Client: The target is an antirestriction protein from Pseudomonadota: MTLETDDTVTGQSILTTATRVPVNRRMQFLPRFLGHDMRAGEALVYDWMQALAPDYDGGYWEFYELSNGGFYMAPELGCETIRIRCPGNFYDATMSPDAAGIVATLYALNALVWKTRKAELRDLFDRLRDYAGDHAEGPKIFAAID

The starting minibinder is: NNYPDFSWEELIEVLKGKRALRRYIRERRASGEGTEADIRRAEEQLELLKALFWSKFSAEAWAEALEEARRIVQ

The predicted pose of the binder on its target:
């Protein structure tokens, strides 16, 4: 659990936050996290969204930086929810495009770890998974990756 | 996309194996026809495939686990 904090005085934990990456910083963002693997990583995110979301037909994608050092990508869609149907389990339900982006990014980072065997990419996976624990749709995200 | 040790198709086949094991377990529990040993074996194999998919084991364990999953569900 990466949600451990020193904030035991109030009985509240400090949550991981996500910050949208502004347009003028997008070109530098993926290389900073993925280095030489950025093209493969980005392609994997889109490929997994295509595989998981029957109704996905493209869109503009935002990048999010996590306060714990991770990141994710999520599409800006004109809808409040998108259907996610997982081939490896029986998950078949709707979630926000933000949650769906987290799911697609988790599948992509996992595949990239298999491709590269790099420990730092596993760290990025773990940080995003920890953020999913703080997310309002965490239960849906965890069901989709079960 | 070019993935050095595994293709996109191989990742999808592991996910299909996981789904097939889940279906097998569900159907045998619902029918009451499966032995406890058979169901436990399938559950253990499912947990192995989950661990393998999420980057926890070697490529050798992957191939063996997928073959065993396919054998179980036949």
């Amino acid at each position: 659990m990466t949600l451990e904090t020193d904030d035991t005085v109030t009985g509240q934990s400090i949550l991981t936050t996500a910050t949208r990456v502004p347009v003028n910083r997008r070109m530098q963002f993926l290389p900073r996290f993925l280095g030489h693997d950025m093209r493969a990583g980005e392609a994997l995110v889109y490929d997994w969204m295509q595989a998981l979301a029957p109704d996905y037909d493209g869109g503009y994608w935002e990048f999010y930086e996590l306060s714990n050092g991770g990141f994710y990508m999520a599409p800006e869609l004109g809808c409040e929810t998108i259907r996610i149907r997982c081939p490896g389990n029986f998950y078949d339900a709707t979630m926000s495009p933000d949650a769906a982006g987290i799911v697609a990014t988790l599948y992509a980072l996992n595949a990239l770890v298999w491709k590269t065997r790099k420990a730092e990419l596993r760290d990025l996976f773990d940080r995003l998974r920890d953020y999913a624990g703080d997310h309002a749709e965490g239960p849906k995200i965890f069901a989709a990756i079960d | 996309n070019n993935y050095p040790d595994f293709s996109w198709e191989e990742l999808i086949e592991v996910l299909k194996g996981k789904r097939a094991l889940r279906r097998y377990i569900r159907e045998r529990r619902a029918s009451g026809e499966g032995t406890e040993a058979d169901i436990r074996r399938a559950e253990e194999q499912l947990e192995l495939l989950k661990a393998l998919f999420w980057s926890k084991f070697s490529a050798e364990a992957w191939a063996e686990a997928l073959e065993e999953a396919r054998r179980i569900v036949q």

Consultant: All structures and outcomes here are computed, not measured, so real binding may differ.

Client: The first trial swaps binder phenylalanine 53 to glutamate. The ring lies against target Trp48 and Tyr107. What happens?

Consultant: Predicted affinity decreases sharply. Glu53 only grazes target Asn110, and a charge probably suits this aromatic patch poorly. The start remains the parent, the design on which swaps are made.

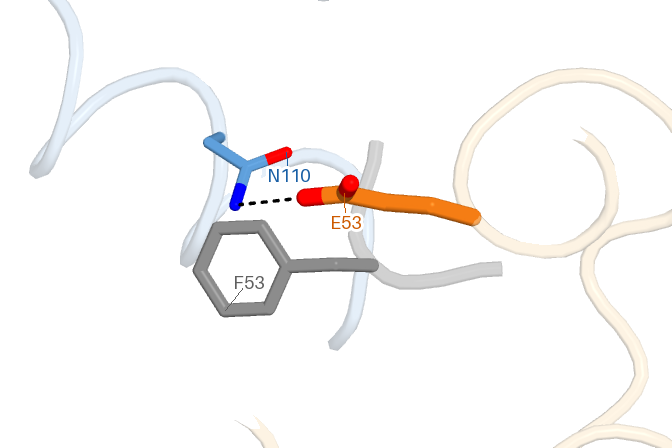
Phenylalanine 53 to glutamate, with the old side chain gray, the new one orange and target Asn110 blue. Each close-up shows one of several predicted models, with close polar atoms joined by dashes; the discussion ignores those that don't recur across predictions.

Client: What about arginine 26 to tryptophan with phenylalanine 53 to leucine? Binder Arg26 rests on target Phe90.

Consultant: The pair is far inferior by the score. No reliable bound arrangement emerges, so neither swap can be singled out.

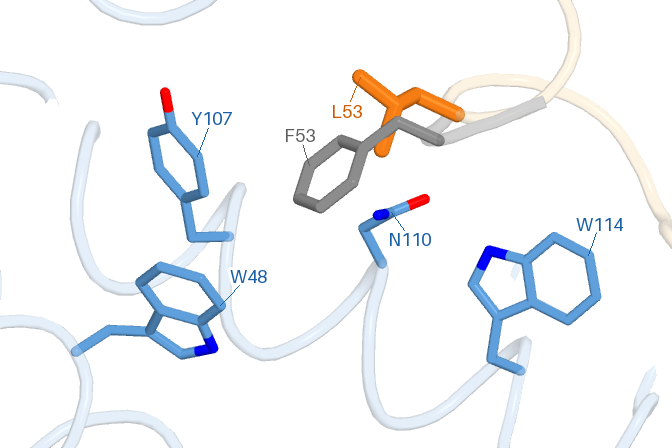
Phenylalanine 53 to leucine, overlaid on the parent's pose beside target Trp48 and Tyr107.

Client: And tryptophan 54 to lysine with tryptophan 62 to leucine? Binder Trp54 contacts target Tyr107, Asn110, Phe125 and Ile145; binder Trp62 meets target Trp114.

Consultant: Predicted binding is greatly reduced, and the binder's placement becomes uncertain. Losing the broad contact of its Trp54 is a plausible cause, though this trial cannot separate the swaps.

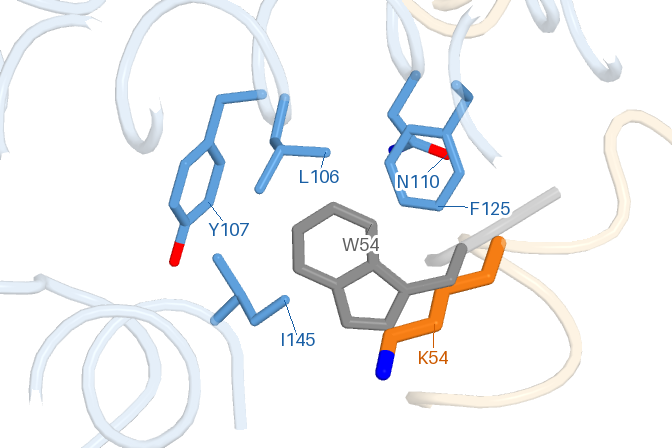
Tryptophan 54 to lysine, overlaid on the parent's pose near target Tyr107, Phe125 and Ile145.

Client: Binder Phe6, in the opening loop, leans on target Trp114. How does phenylalanine 6 to proline fare?

Consultant: It is about level by the score, so the parent stays. Proline keeps that contact, and binder Asp5 gains a salt bridge to target Arg117. An aromatic ring seems unnecessary here.

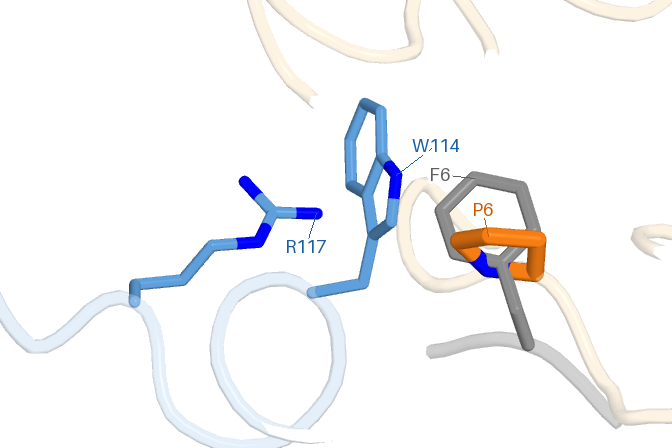
Phenylalanine 6 to proline, with target Trp114 and Arg117.

Client: And phenylalanine 6 to histidine?

Consultant: Predicted binding is essentially unchanged. His6 makes no lasting target contact, suggesting that the original ring contributes little.

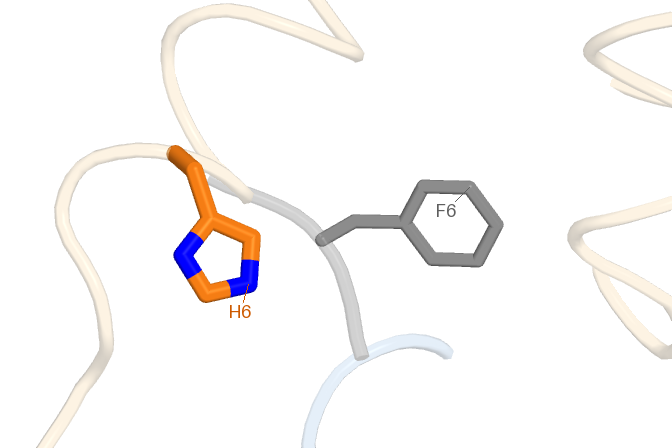
Phenylalanine 6 to histidine, with no target residue close enough to draw.

Client: Suppose aspartate 5 to proline accompanies phenylalanine 6 to proline? In the parent, Asp5 has no stable target partner.

Consultant: The modelled interface improves, and this becomes the parent. Binder Pro5 meets target Lys115, while binder Pro6 and Ser55 touch target Trp114. Since Pro6 alone is neutral, Pro5 appears to matter, perhaps by stiffening the loop together with its neighbour.

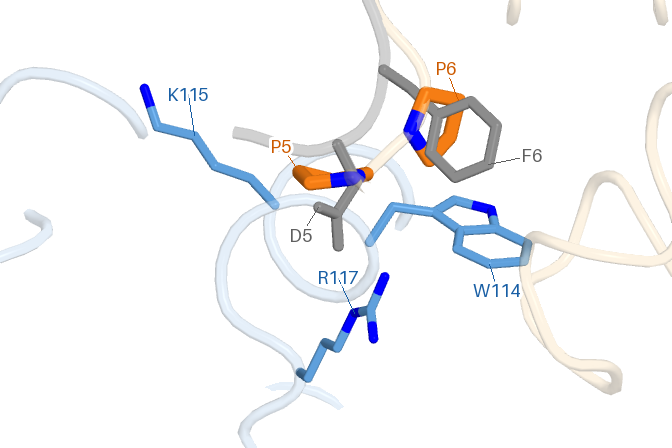
Aspartate 5 and phenylalanine 6 to prolines, with target Trp114, Lys115 and Arg117.

Client: What of tryptophan 54 to arginine with phenylalanine 57 to aspartate? The tryptophan sits against target Tyr107 and Phe125; the phenylalanine just brushes target Trp114.

Consultant: This is expected to be a much weaker binder, with no dependable placement. Trading two aromatic rings for charges probably sacrifices nonpolar packing.

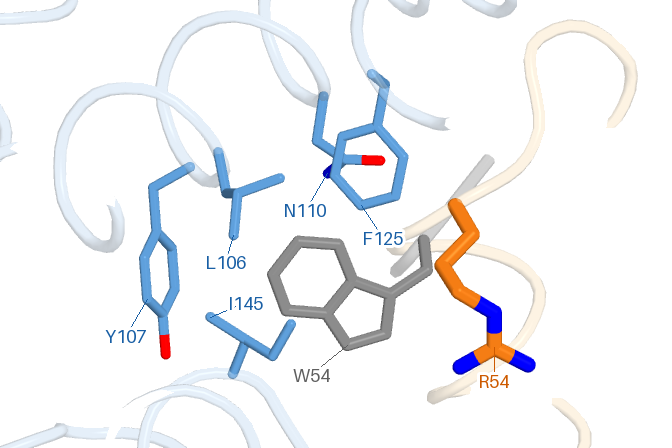
Tryptophan 54 to arginine, with target Tyr107, Phe125 and Ile145.

Client: Binder Asn2 has no steady contact with the target. Does asparagine 2 to histidine matter?

Consultant: Predicted affinity hardly moves, and the swap is not kept. His2 also finds no partner, which likely explains it.

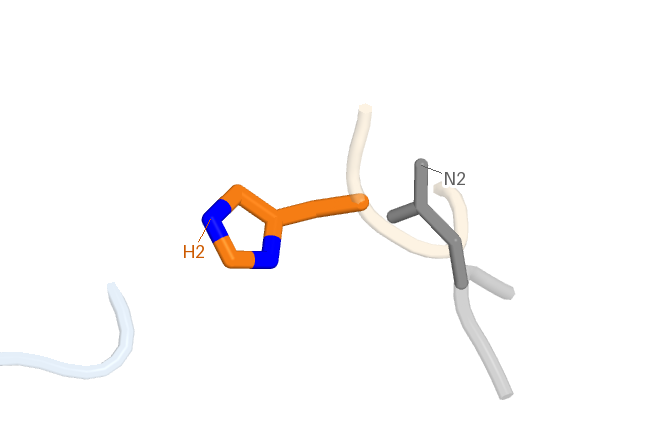
Asparagine 2 to histidine, with no target residue nearby.

Client: How about leucine 52 to alanine with phenylalanine 53 to proline? The leucine skims target Trp114, while the phenylalanine, besides its ring contacts, hydrogen-bonds through its backbone to target Asn110 and Trp114.

Consultant: The modelled interface deteriorates severely, leaving no trustworthy pose. Proline removes the aromatic ring and may distort the binder's second helix, though the alanine could contribute.

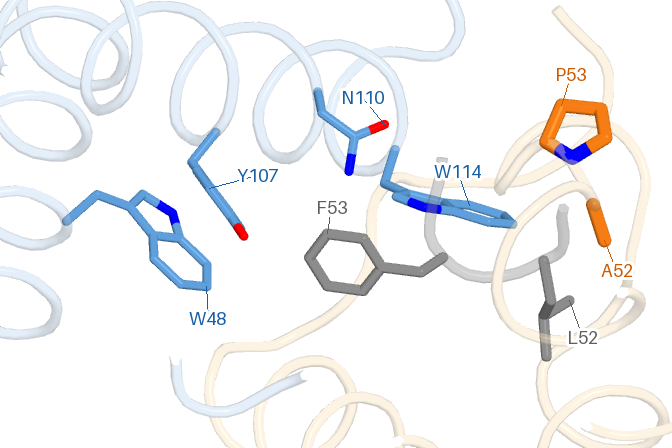
Leucine 52 to alanine and phenylalanine 53 to proline, overlaid on the parent's pose near target Tyr107 and Trp114.

Client: And leucine 15 to phenylalanine with leucine 52 to valine? Leu15, in the binder's first helix, nestles against target Trp48, Pro87 and Gly88.

Consultant: Predicted affinity decreases steeply. The binder cannot be placed reliably, so the cause is unclear: the ring may crowd its site, or valine may weaken the second helix.

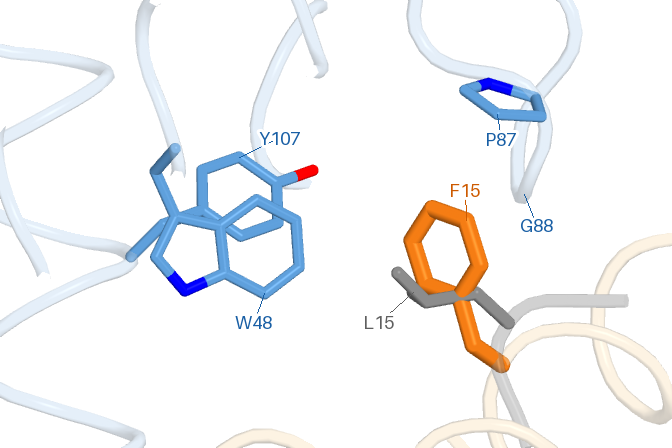
Leucine 15 to phenylalanine, with target Trp48, Pro87 and Gly88.

Client: What about leucine 15 to valine with arginine 19 to methionine? Binder Arg19 lies along target Pro87, Gly88 and Phe90 and hydrogen-bonds to the target's Asn89 backbone.

Consultant: By the score, this is far inferior. Val15 reaches only target Pro87, Met19 touches the loop without the hydrogen bond, and binder Trp8 loses several contacts. Both looser packing and the missing bond may count.

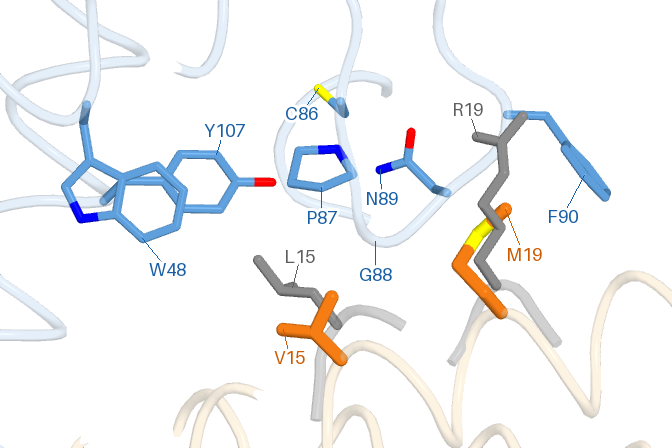
Leucine 15 to valine and arginine 19 to methionine, with target Trp48 and the Cys86 to Phe90 loop.

Client: What does tryptophan 62 to leucine do alone? That residue meets target Trp114 from the binder's third helix.

Consultant: Predicted binding is greatly improved, making this the parent. Leu62 keeps the contact, binder Leu11 also meets target Trp114, and binder Lys56 gains a hydrogen bond to target Asn110. The smaller side chain may let its neighbours settle closer. This also points to Lys54 as the problem in the earlier pairing.

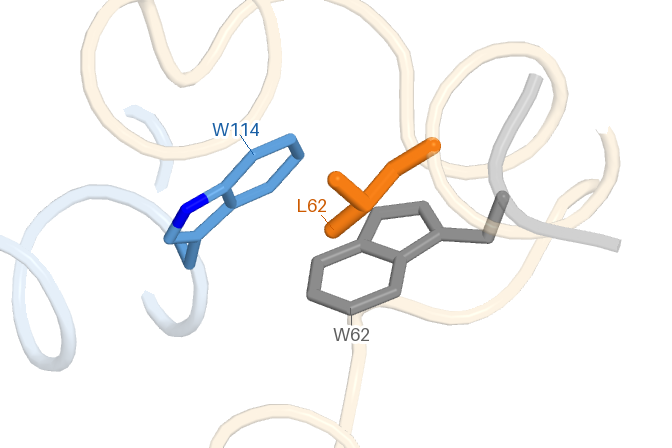
Tryptophan 62 to leucine, with target Trp114.

Client: Binder Trp8 covers target Leu44, Asp47, Trp48 and Ala51. How does tryptophan 8 to phenylalanine compare?

Consultant: It is superior by the score and is carried forward. Phe8 keeps those contacts except Ala51, and binder Leu11 now reaches target Trp48. A smaller ring may fit this target helix more snugly.

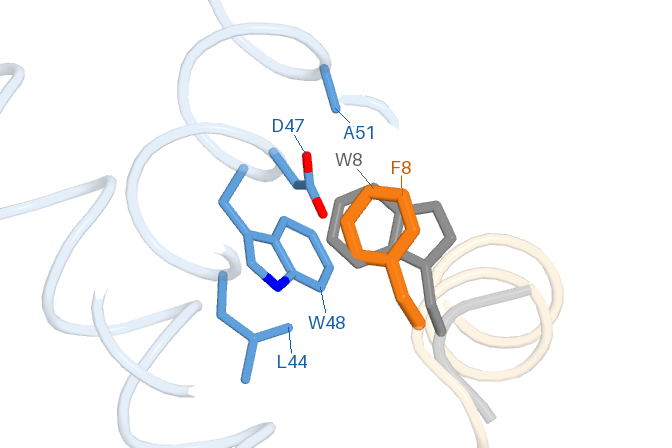
Tryptophan 8 to phenylalanine, with target Leu44, Asp47, Trp48 and Ala51.

Client: And arginine 26 to lysine, where the binder rests on target Phe90?

Consultant: Predicted binding is about the same, so the parent stands. Lys26 scarcely reaches that ring, suggesting the contact is dispensable.

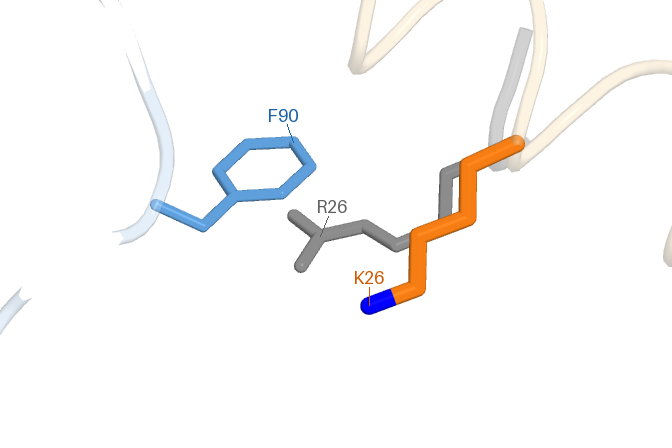
Arginine 26 to lysine, with target Phe90.

Client: What about lysine 56 to leucine? This binder loop residue hydrogen-bonds to target Asn110, touches target Val113, Trp114 and Phe125, and sits near the like-charged target Arg122.

Consultant: The result is roughly a tie by the score, and lysine stays. Leu56 has no persistent contact, but binder Phe57 takes over at target Asn110, Val113 and Trp114, which may compensate.

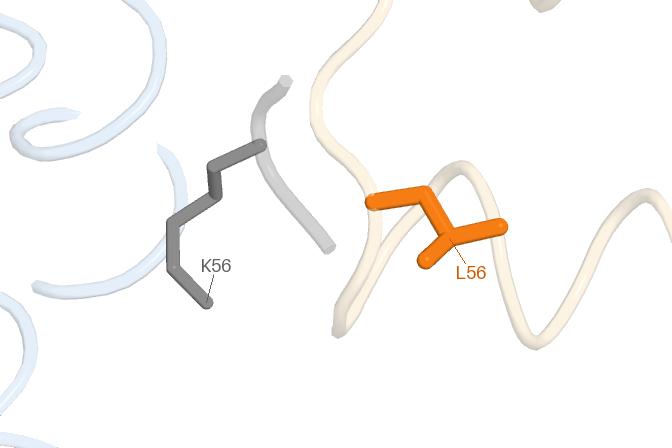
Lysine 56 to leucine, with no target residue in drawing range.

Client: How about proline 6 to valine with phenylalanine 8 to isoleucine? The proline touches target Trp114; the phenylalanine spans target Leu44, Asp47 and Trp48.

Consultant: The modelled interface deteriorates. Val6 keeps its contact, but Ile8 misses target Leu44. Shorter reach or a looser loop could be responsible.

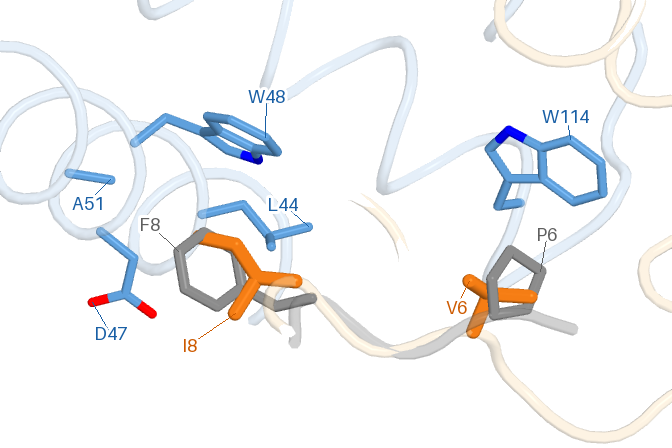
Proline 6 to valine and phenylalanine 8 to isoleucine, with target Leu44, Trp48 and Trp114.

Client: And arginine 22 to leucine with alanine 59 to leucine? Binder Arg22 forms a salt bridge with target Asp146 and hydrogen-bonds to the target backbone there and at Gly88. Binder Ala59 grazes target Trp114 and Arg117.

Consultant: A weaker binder is expected. Leu22 still lies against target Asn89 and Phe90 but cannot make the polar links. Their loss is the likelier cause, since Leu59 remains peripheral.

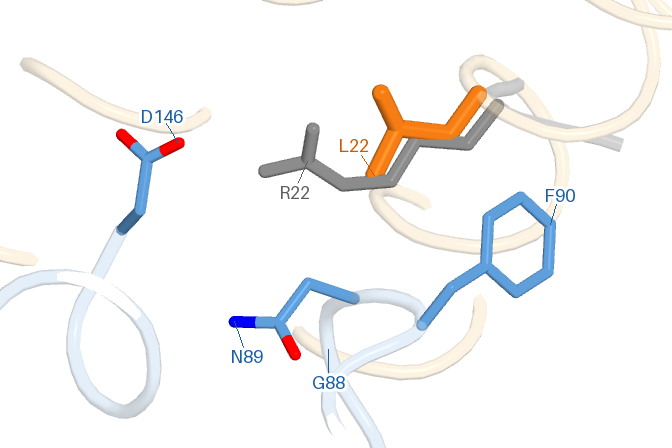
Arginine 22 to leucine, with target Gly88, Asn89, Phe90 and Asp146.

Client: What follows from phenylalanine 8 to threonine with tryptophan 54 to asparagine? These rings cover the target patches around Trp48 and Tyr107, respectively.

Consultant: Predicted affinity decreases. Thr8 touches only target Trp48, and Asn54 makes just a backbone hydrogen bond to target Arg122. Small polar side chains probably leave both patches underfilled.

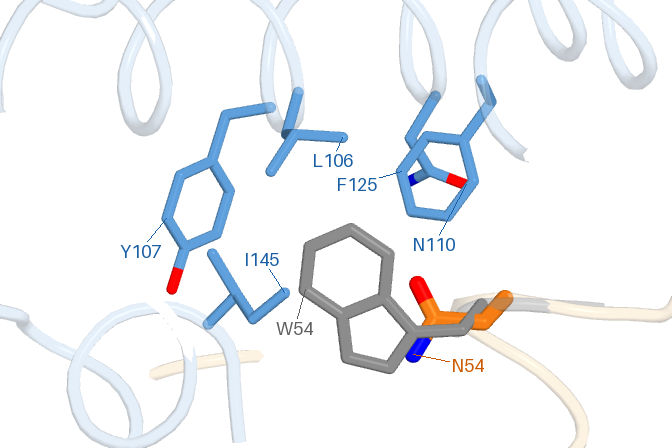
Tryptophan 54 to asparagine, with target Tyr107, Phe125 and Ile145.

Client: And arginine 26 to glutamate, reversing the charge beside target Phe90?

Consultant: Predicted binding is practically unchanged, and the parent is retained. Glu26 only brushes the ring, so charge here seems unimportant.

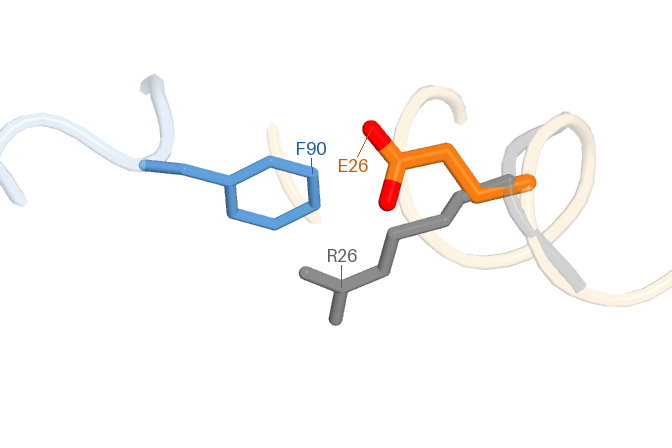
Arginine 26 to glutamate, with target Phe90.

Client: Which design ranks highest overall?

Consultant: The one combining aspartate 5 to proline, phenylalanine 6 to proline, tryptophan 8 to phenylalanine and tryptophan 62 to leucine. It is far superior to the start by the score, with a confidently predicted interface.

Its sequence is: NNYPPPSFEELIEVLKGKRALRRYIRERRASGEGTEADIRRAEEQLELLKALFWSKFSAEALAEALEEARRIVQ

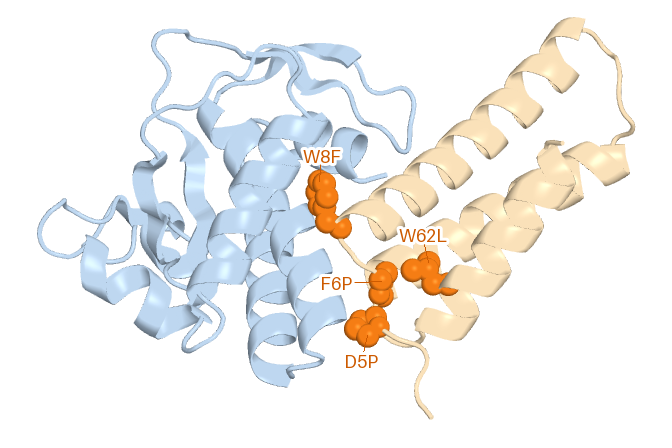
The whole complex, with the target pale blue, the binder pale orange and side chains that differ from the start as orange spheres.

Client: What does this target want from a binder?

Consultant: The predictions favor well-fitted nonpolar side chains against its helices: binder Phe8 and Leu15 at target Trp48, binder Phe53 at target Tyr107, and binder Trp54 among target Tyr107, Phe125 and Ile145. Bigger is not always better, since phenylalanine at binder position 8 and leucine at 62 both outrank tryptophan. Prolines at 5 and 6 are favored together.

They also favor keeping binder Arg19 and Arg22, which bond to the target backbone at Asn89 and Gly88, with Arg22 also pairing with target Asp146. Binder positions 2, 26 and 56 tolerate the swaps tried.

The clearest thing to avoid is glutamate at binder position 53. On the less direct evidence of paired swaps, the predictions also discourage removing the aromatic rings at 8, 53 or 54, resizing Leu15, and making 19 or 22 nonpolar.